Design review of a minibinder against a Vibrio mangrovi GIY-YIG protein

The target was a GIY-YIG domain-containing protein from Vibrio mangrovi, possibly just one domain of it. Its site combined an N-terminal strand, helical segments and the adjoining loops.

Target sequence: MEMNKFDFMVNGAEISSPSPAIYCLVSMNPRCIYIGQTNSKLGVLGRFSQHLSETSSNTFKQRIRTLFNYDEYTYDSIHGTYFSLPNRECFTSSASDYREAIEGLVQSELISIAAQKKFIVVSRVSKNRLCEQSEIKTLSQAVVEKFGKFLRCF

Starting binder, 64 residues: MRRKPTEEELKMAYEVLKLARIIAGGDSEESLRIFKELYENVLKQMGITDEEYIKYYKKVKAEQ

Co-folded model of the target and the binder:
């Protein structure tokens, strides 16, 4: 069965414009996932492009190279998805602390789910005091549900 | 008056639109519609005209 490489919504304005989001990049070889946050100028599309290109902001490639000692890998096995956060100041802020709180909870919660499909979570787990807020926990659970569902397709 | 895009900006647009083509996938009518929407929005967000981008795209393809 042929799988979609990216589980994106059919709305180019959303994925290529500033929108606060949590995202997930999946590599099938090596089997690993990168979970991050963004509110960049070109949206999730722009952030994924940075990860998949040869720029200093390509953190996913850097983690793969470090952990798996790869000098080269193929992009044919890369998949991705995202979760849009509410478009409110706390989530759009350049401080990014609300997005990072959700990012950290999602990274932590996905470790065991990813392991069931033999994926290693390669992005850094980081938690701050905002992780204790009920809205942050609720959003994180929704993200984990979406990304868990996505990972079961592989 | 609008400033012309730098070569760095054009290269960024090129890399982003390469990924957009992969995301759109295939040559179906729906896939091409999705890519056209991404293409238009990326250039709009970057302040790059279709003519400026096509000139750069042709330069890159001629070098490959």
């Amino acid at each position: 069965m042929e799988m979609n490489k990216f589980d994106f919504m059919v709305n180019g304005a959303e994925i290529s414009s500033p929108s606060p989001a949590i995202y997930c990049l999946v590599s099938m070889n090596p089997r690993c996932i990168y979970i991050g946050q963004t509110n960049s100028k070109l949206g999730v599309l722009g952030r994924f492009s940075q990860h998949l290109s040869e720029t200093s902001s390509n953190t996913f490639k850097q983690r793969i190279r470090t952990l798996f000692n790869y000098d080269e890998y193929t992009y044919d096995s890369i998949h991705g998805t995202y979760f849009s956060l509410p478009n409110r100041e706390c989530f759009t802020s350049s401080a990014s602390d609300y997005r990072e709180a959700i990012e950290g909870l999602v990274q932590s919660e996905l470790i065991s789910i990813a392991a069931q499909k033999k994926f290693i979570v390669v992005s850094r787990v980081s938690k701050n005091r905002l992780c204790e807020q009920s809205e942050i926990k609720t959003l994180s659970q929704a993200v984990v549900e979406k990304f868990g569902k996505f990972l079961r397709c592989f | 008056m609008r400033r012309k895009p730098t070569e760095e900006e054009l290269k960024m647009a090129y890399e982003v639109l390469k990924l957009a083509r992969i995301i759109a996938g295939g040559d179906s009518e729906e896939s091409l519609r999705i890519f056209k929407e991404l293409y238009e929005n990326v250039l709009k967000q970057m302040g790059i005209t279709d003519e400026e981008y096509i000139k750069y795209y042709k330069k890159v393809k001629a070098e490959q």

The structures were computed rather than measured, so every effect on binding is a prediction.

The binder's first helix initially lay against target Phe6, Phe8, Leu45, Phe48, Ser49 and Leu52. Its second helix ran along the target from Val10 to Ser17 and reached Leu42. Each mutant carried swaps in the binder and was compared with the incumbent, the best design up to that point.

With glutamate 15 changed to glutamine and alanine 20 to phenylalanine, the binder was predicted to prove far inferior. Glu15 had made a backbone hydrogen bond to target Ser49, and Ala20 had rested against target Leu45. The mutant could not be placed reliably on the target. A phenyl ring may have been too large for the alanine's space, though the two swaps were not separated.

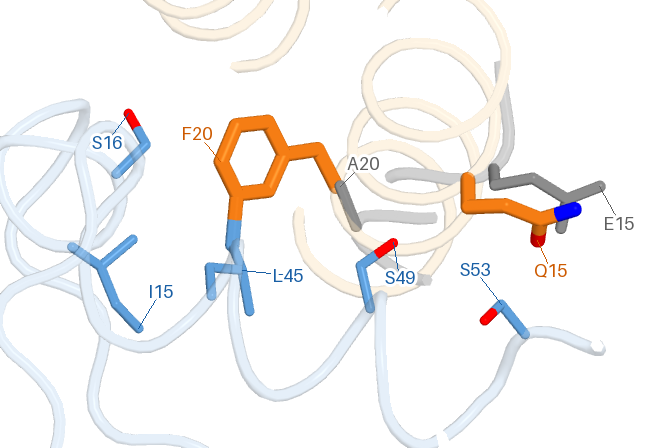
Alanine 20 to phenylalanine and glutamate 15 to glutamine near target Leu45 and Ser49, with old side chains gray, new ones orange and target residues blue. In every panel, a dashed line is a polar contact in that particular model; a bond that most other predictions lack is treated as absent in the text.

With methionine 12 changed to tryptophan and isoleucine 34 to leucine, predicted binding improved greatly. Met12 had only grazed target Leu42 and Gln50, whereas Trp12 lay against Ser49 and Gln50. Position 34 moved from target Val10 to Gly12 and Ala13. The broad indole plausibly covered surface that methionine left open, and leucine may have suited the small target residues. Both swaps were carried forward in the new incumbent.

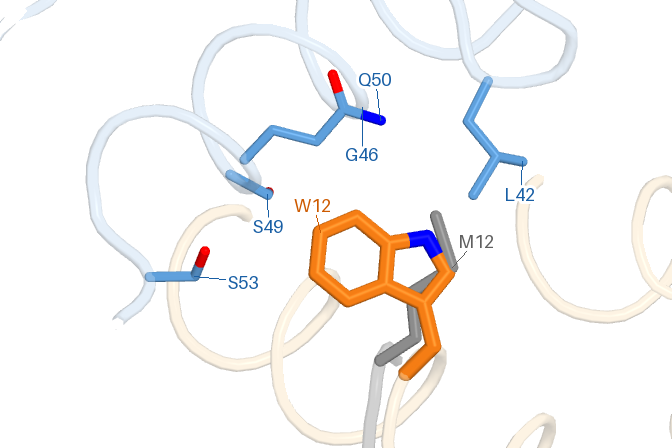
Methionine 12 to tryptophan, with target Leu42, Ser49 and Gln50.

The mutant taking tryptophan 12 to leucine and leucine 34 to valine was modelled as a much worse binder than the incumbent. Leu12 lost the hold on target Ser49 and Gln50, and Val34 lost that on Gly12 and Ala13. Neither found a lasting replacement. Both side chains remained hydrophobic, which suggested that reach mattered as well as greasiness.

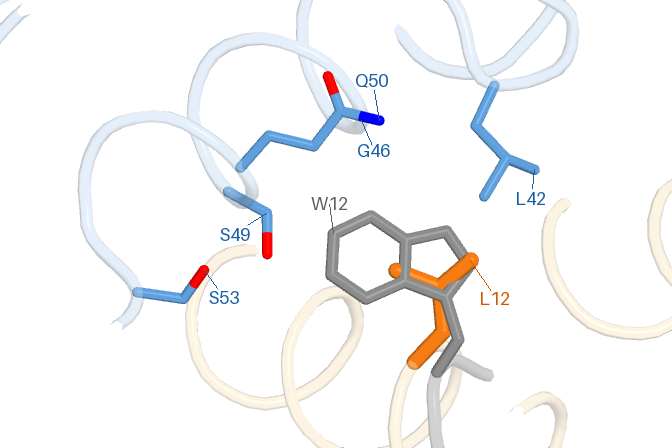
Tryptophan 12 to leucine, with target Leu42, Ser49 and Gln50.

Changing tryptophan 12 to glutamate and valine 16 to isoleucine gave a mutant expected to bind far less avidly. Glu12 merely brushed target Leu42, leaving the tryptophan's contacts with Ser49 and Gln50 unfilled. Ile16 kept target Leu45 but lost Leu42, despite being larger than valine. A small, charged carboxylate was probably a poor substitute for the ring, although either swap could have contributed.

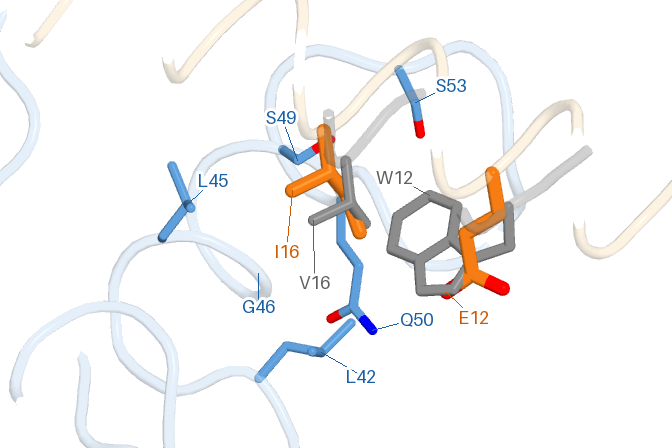
Valine 16 to isoleucine and tryptophan 12 to glutamate, with target Leu42, Leu45, Ser49 and Gln50.

For glutamate 37 to methionine with glutamine 45 to tyrosine, the computed strength of binding shrank. Met37 settled against target Ala13, which the incumbent's glutamate had hardly reached. Tyr45 met target Ser17 and Pro18, but gave up the glutamine's backbone hydrogen bond to Lys41 and its contact with Leu42. Those losses may have outweighed the new packing.

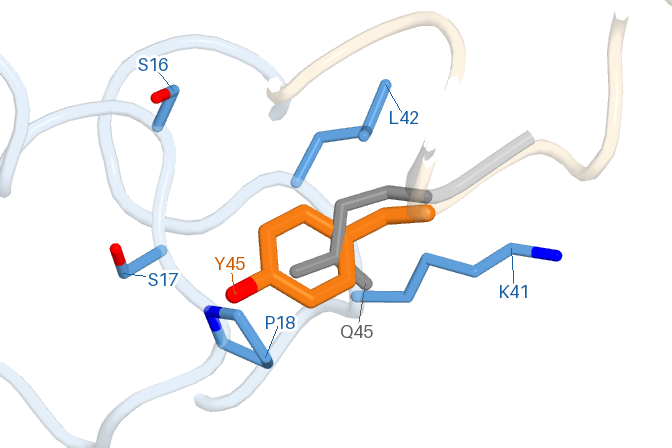
Glutamine 45 to tyrosine, with target Ser17, Pro18, Lys41 and Leu42.

With glutamate 37 changed to lysine and leucine 38 to methionine, the binder was predicted to prove superior. Lys37 rested on target Ala13, presumably through the hydrocarbon part of its side chain. Met38 retained Ala13 and exchanged the leucine's contact with target Ile15 for one with Ser16. Long, flexible side chains may have moulded well to this stretch, though neither could be credited alone. The pair joined Trp12 and Leu34 in the incumbent.

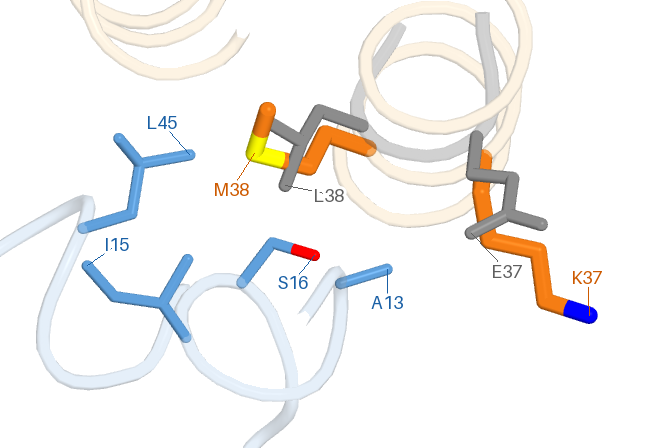
Leucine 38 to methionine and glutamate 37 to lysine, with target Ala13, Ile15 and Ser16.

With tryptophan 12 changed to glutamate and leucine 19 to methionine, modelled binding weakened sharply. Glu12 again only skimmed target Leu42 in place of covering Ser49 and Gln50. Met19 kept target Phe8, Leu45, Ser49 and Leu52, while trading Phe48 for Phe6. Since position 19 stayed well engaged, the loss of the tryptophan was the likelier cause.

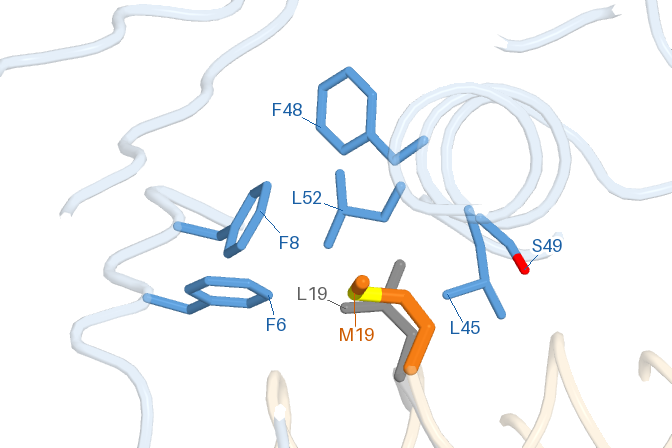
Leucine 19 to methionine, with target Phe6, Phe8, Leu45, Phe48 and Leu52.

The mutant taking leucine 34 to histidine and methionine 38 to threonine was a far worse binder in the predictions. His34 left target Gly12 and Ala13 for Met9 and Val10, hydrogen bonding to the Val10 backbone. Thr38 touched target Gly12 instead of Ala13 and Ser16. The first helix was affected too, as Trp12, Leu19 and Ala20 lost target Ser49, Phe8 and Leu45 respectively. The binder seemed to have shifted, and its new contacts did not compensate.

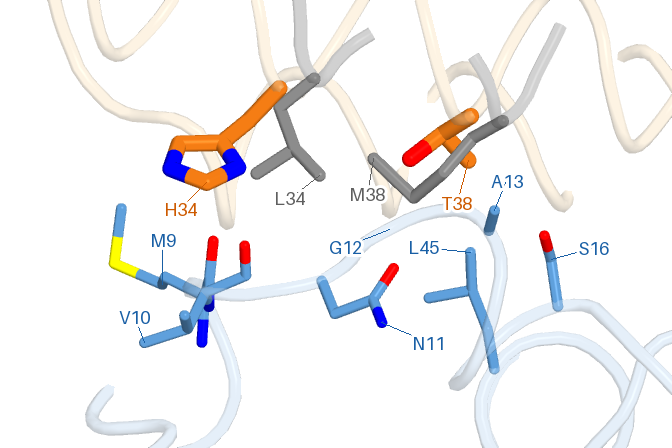
Methionine 38 to threonine and leucine 34 to histidine, with target Met9, Val10, Gly12, Ala13 and Ser16.

Changing isoleucine 23 to alanine and asparagine 41 to threonine gave a mutant expected to bind much less avidly. Ile23 had leaned on target Phe8 and Val10, and Asn41 had hydrogen bonded to target Ser16. No dependable arrangement of the complex emerged. Shortening both side chains may have removed a hydrophobic support from one helix and a polar anchor from the other.

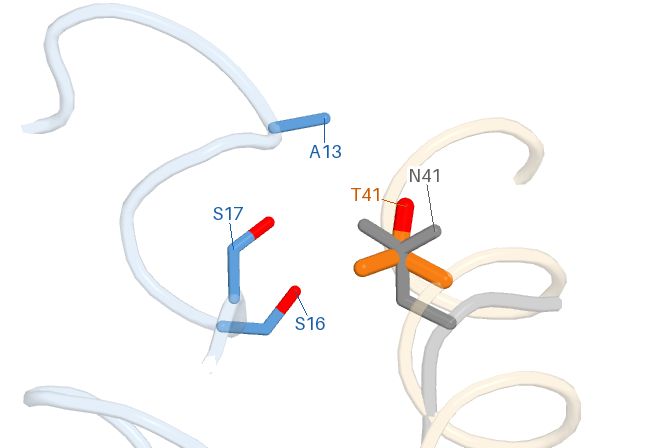
Asparagine 41 to threonine, with target Ala13, Ser16 and Ser17.

For methionine 38 to leucine with asparagine 41 to glutamine, the predicted strength of binding fell. Leu38 kept target Ala13 but dropped Ser16. Gln41 preserved the hydrogen bond to Ser16 and added one to the Ala13 backbone. The extra bond did not yield a better design, perhaps because the methionine's packing was missed or because the longer amide fitted less comfortably.

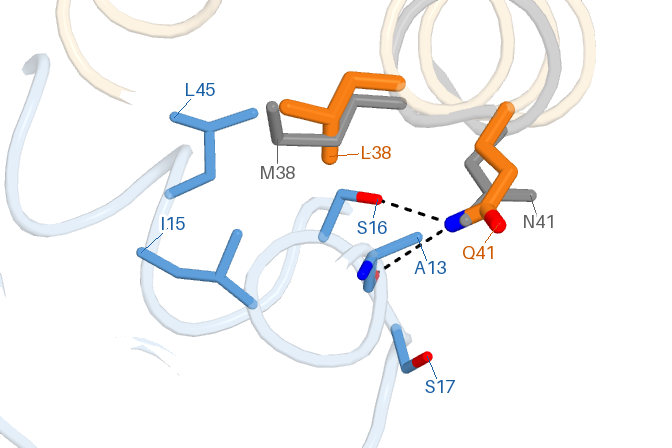
Methionine 38 to leucine and asparagine 41 to glutamine, with target Ala13, Ser16 and Ser17.

With valine 16 changed to isoleucine and isoleucine 22 to arginine, the binder was computed to be greatly inferior. Ile16 still met target Leu42 and Leu45, and Arg22 still met target Phe6. Elsewhere, binder Trp12 picked up target Leu42 as binder Gln45 lost it. These modest changes did not explain so large a drop. Crowding at position 16 and a charge beside the phenyl ring were both possible causes.

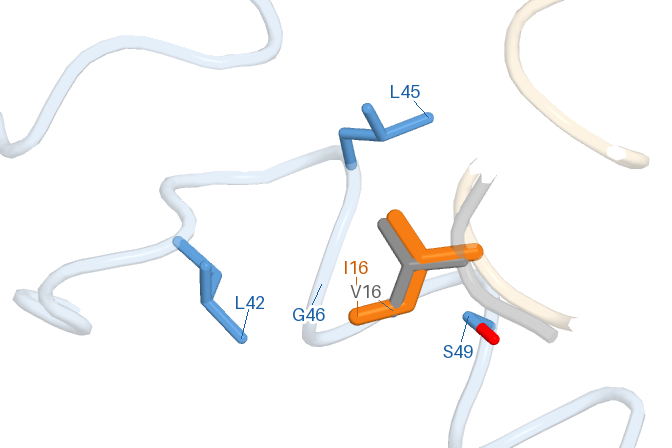
Valine 16 to isoleucine, with target Leu42, Leu45 and Ser49.

With isoleucine 22 changed to phenylalanine and methionine 38 to serine, predicted binding weakened greatly. Phe22 kept target Phe6 and also reached Met3. Ser38 made only glancing contact around target Ala13 and Ser16, where methionine had packed. Binder Ile23 also lost target Val10, and binder Leu34 lost Gly12. The small serine may have left the second helix poorly supported.

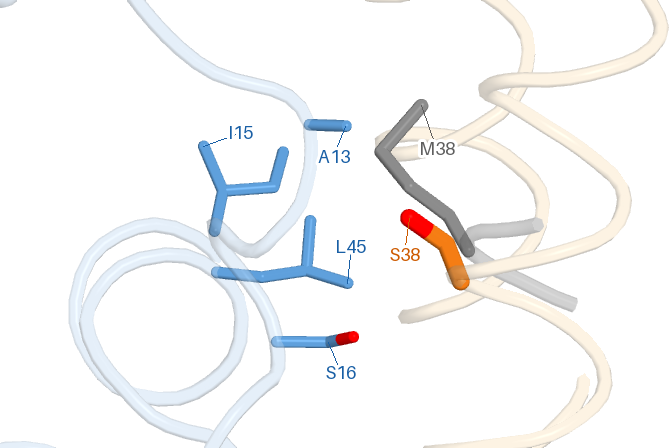
Methionine 38 to serine, with target Ala13, Ile15, Ser16 and Leu45.

The mutant taking isoleucine 22 to lysine and valine 42 to isoleucine was modelled as a much worse binder. Lys22 remained against target Phe6. Binder Ile42 pressed on target Ser16, Leu42 and Leu45, which the valine had scarcely touched, but binder Val16 and Gln45 both lost target Leu42. As with arginine, a charged side chain at position 22 may have been unwelcome even though its contact survived.

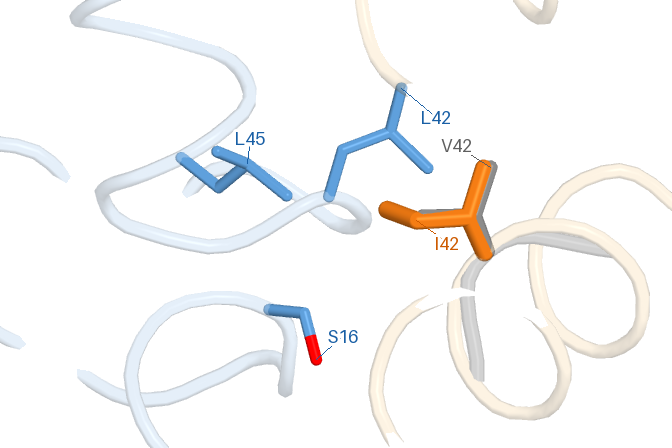
Valine 42 to isoleucine, with target Ser16, Leu42 and Leu45.

Changing leucine 19 to valine and valine 42 to isoleucine gave a mutant expected to bind about as well as the incumbent. Val19 held target Leu45, Ser49 and Leu52 but no longer reached Phe8 or Phe48. Ile42 made the same contacts as in the preceding mutant, with the same neighbouring losses, which pointed to Lys22 as the main liability there. Here the added bulk at 42 may have offset the smaller residue at 19. Neither swap was kept.

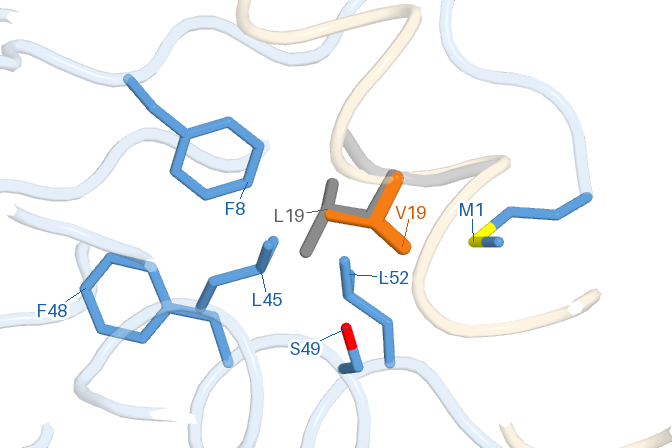
Leucine 19 to valine, with target Phe8, Leu45, Phe48 and Leu52.

For isoleucine 23 to tryptophan with asparagine 41 to leucine, the computed strength of binding shrank drastically. The complex had no trustworthy geometry from which to read new contacts. Tryptophan may have overfilled the isoleucine's place beside target Phe8 and Val10, and leucine's side chain could not supply the asparagine's hydrogen bond to target Ser16.

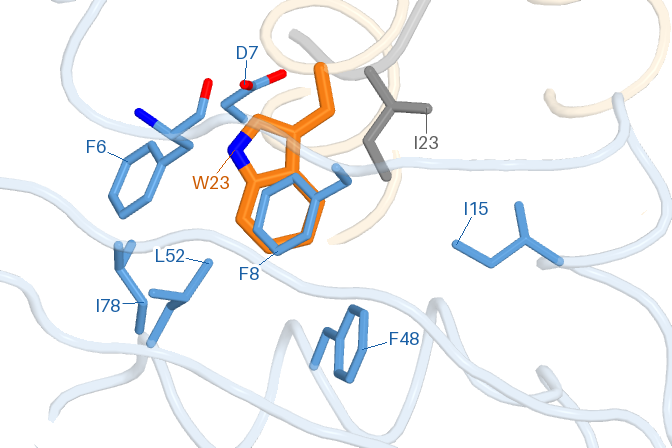
Isoleucine 23 to tryptophan, laid onto the incumbent's pose, with target Phe6, Phe8, Ile15 and Phe48.

With valine 16 changed to arginine and lysine 37 to arginine, the binder was predicted to prove far inferior. Val16 had nestled against target Leu42 and Leu45, and Lys37 against Ala13, but the mutant's position on the target was uncertain. The swap at 37 conserved charge, so the more probable culprit was the long, charged side chain introduced beside the target's leucines.

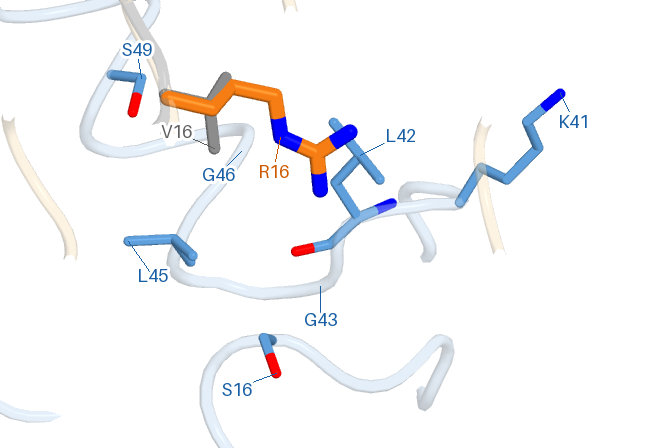
Valine 16 to arginine, laid onto the incumbent's pose, with target Lys41, Leu42 and Leu45.

With glutamate 15 changed to aspartate and glutamine 45 to serine, modelled binding weakened. Glu15 had no persistent target contact in the incumbent, and Asp15 only grazed target Ser49. Ser45 hydrogen bonded to the backbone of target Lys41 but surrendered the glutamine's packing against Pro18 and Leu42. That lost surface may have mattered, as may aspartate's weaker tendency to form a helix.

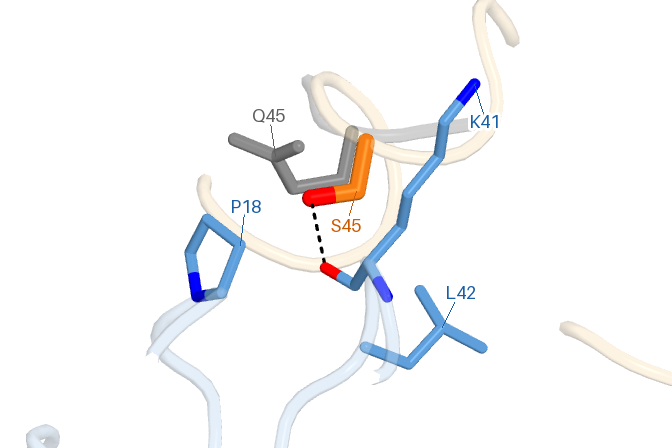
Glutamine 45 to serine, with target Pro18, Lys41 and Leu42.

The best design overall carried methionine 12 to tryptophan, isoleucine 34 to leucine, glutamate 37 to lysine and leucine 38 to methionine. It was predicted to bind far better than the starting design, with a confidently modelled interface.

Final binder: MRRKPTEEELKWAYEVLKLARIIAGGDSEESLRLFKKMYENVLKQMGITDEEYIKYYKKVKAEQ

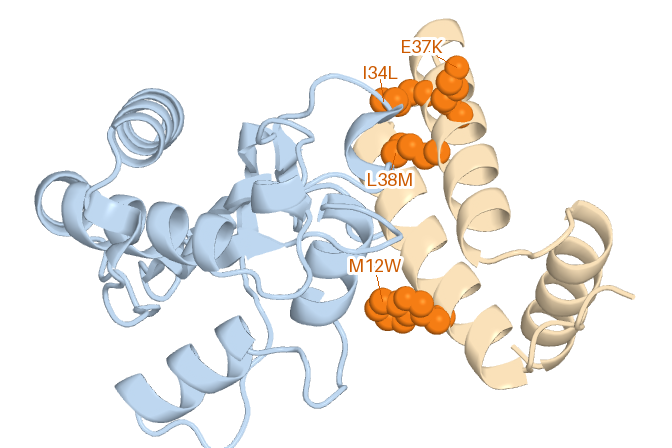
The whole final complex, with the target pale blue, the binder pale orange and the side chains that differ from the start as orange spheres.

On the binder's first helix, the predictions favored a broad aromatic ring at 12, tryptophan, over target Ser49 and Gln50. Compact Val16 and Ala20 suited target Leu45, with Val16 also meeting Leu42. Leu19 spanned the hydrophobic patch of target Phe8, Leu45, Phe48 and Leu52, although valine was tolerated there alongside binder Ile42. Isoleucines at 22 and 23 covered target Phe6, Phe8 and Val10.

On the second helix, the predictions favored Leu34 against target Gly12 and Ala13, with long, flexible Lys37 and Met38 around Ala13 and Ser16. The short amide of Asn41 supplied the hydrogen bond to target Ser16, while Gln45 and Met46 covered target Leu42.

Because swaps came in pairs, the cautions for individual positions remained inferences. The predictions argued against smaller residues at 12, short polar ones at 38, valine or histidine at 34, charge at 16 or 22, added bulk at 16 or 20, large size changes at 23, and replacing Asn41 or Gln45. Extra hydrogen bonds did not rescue mutants that gave up close packing.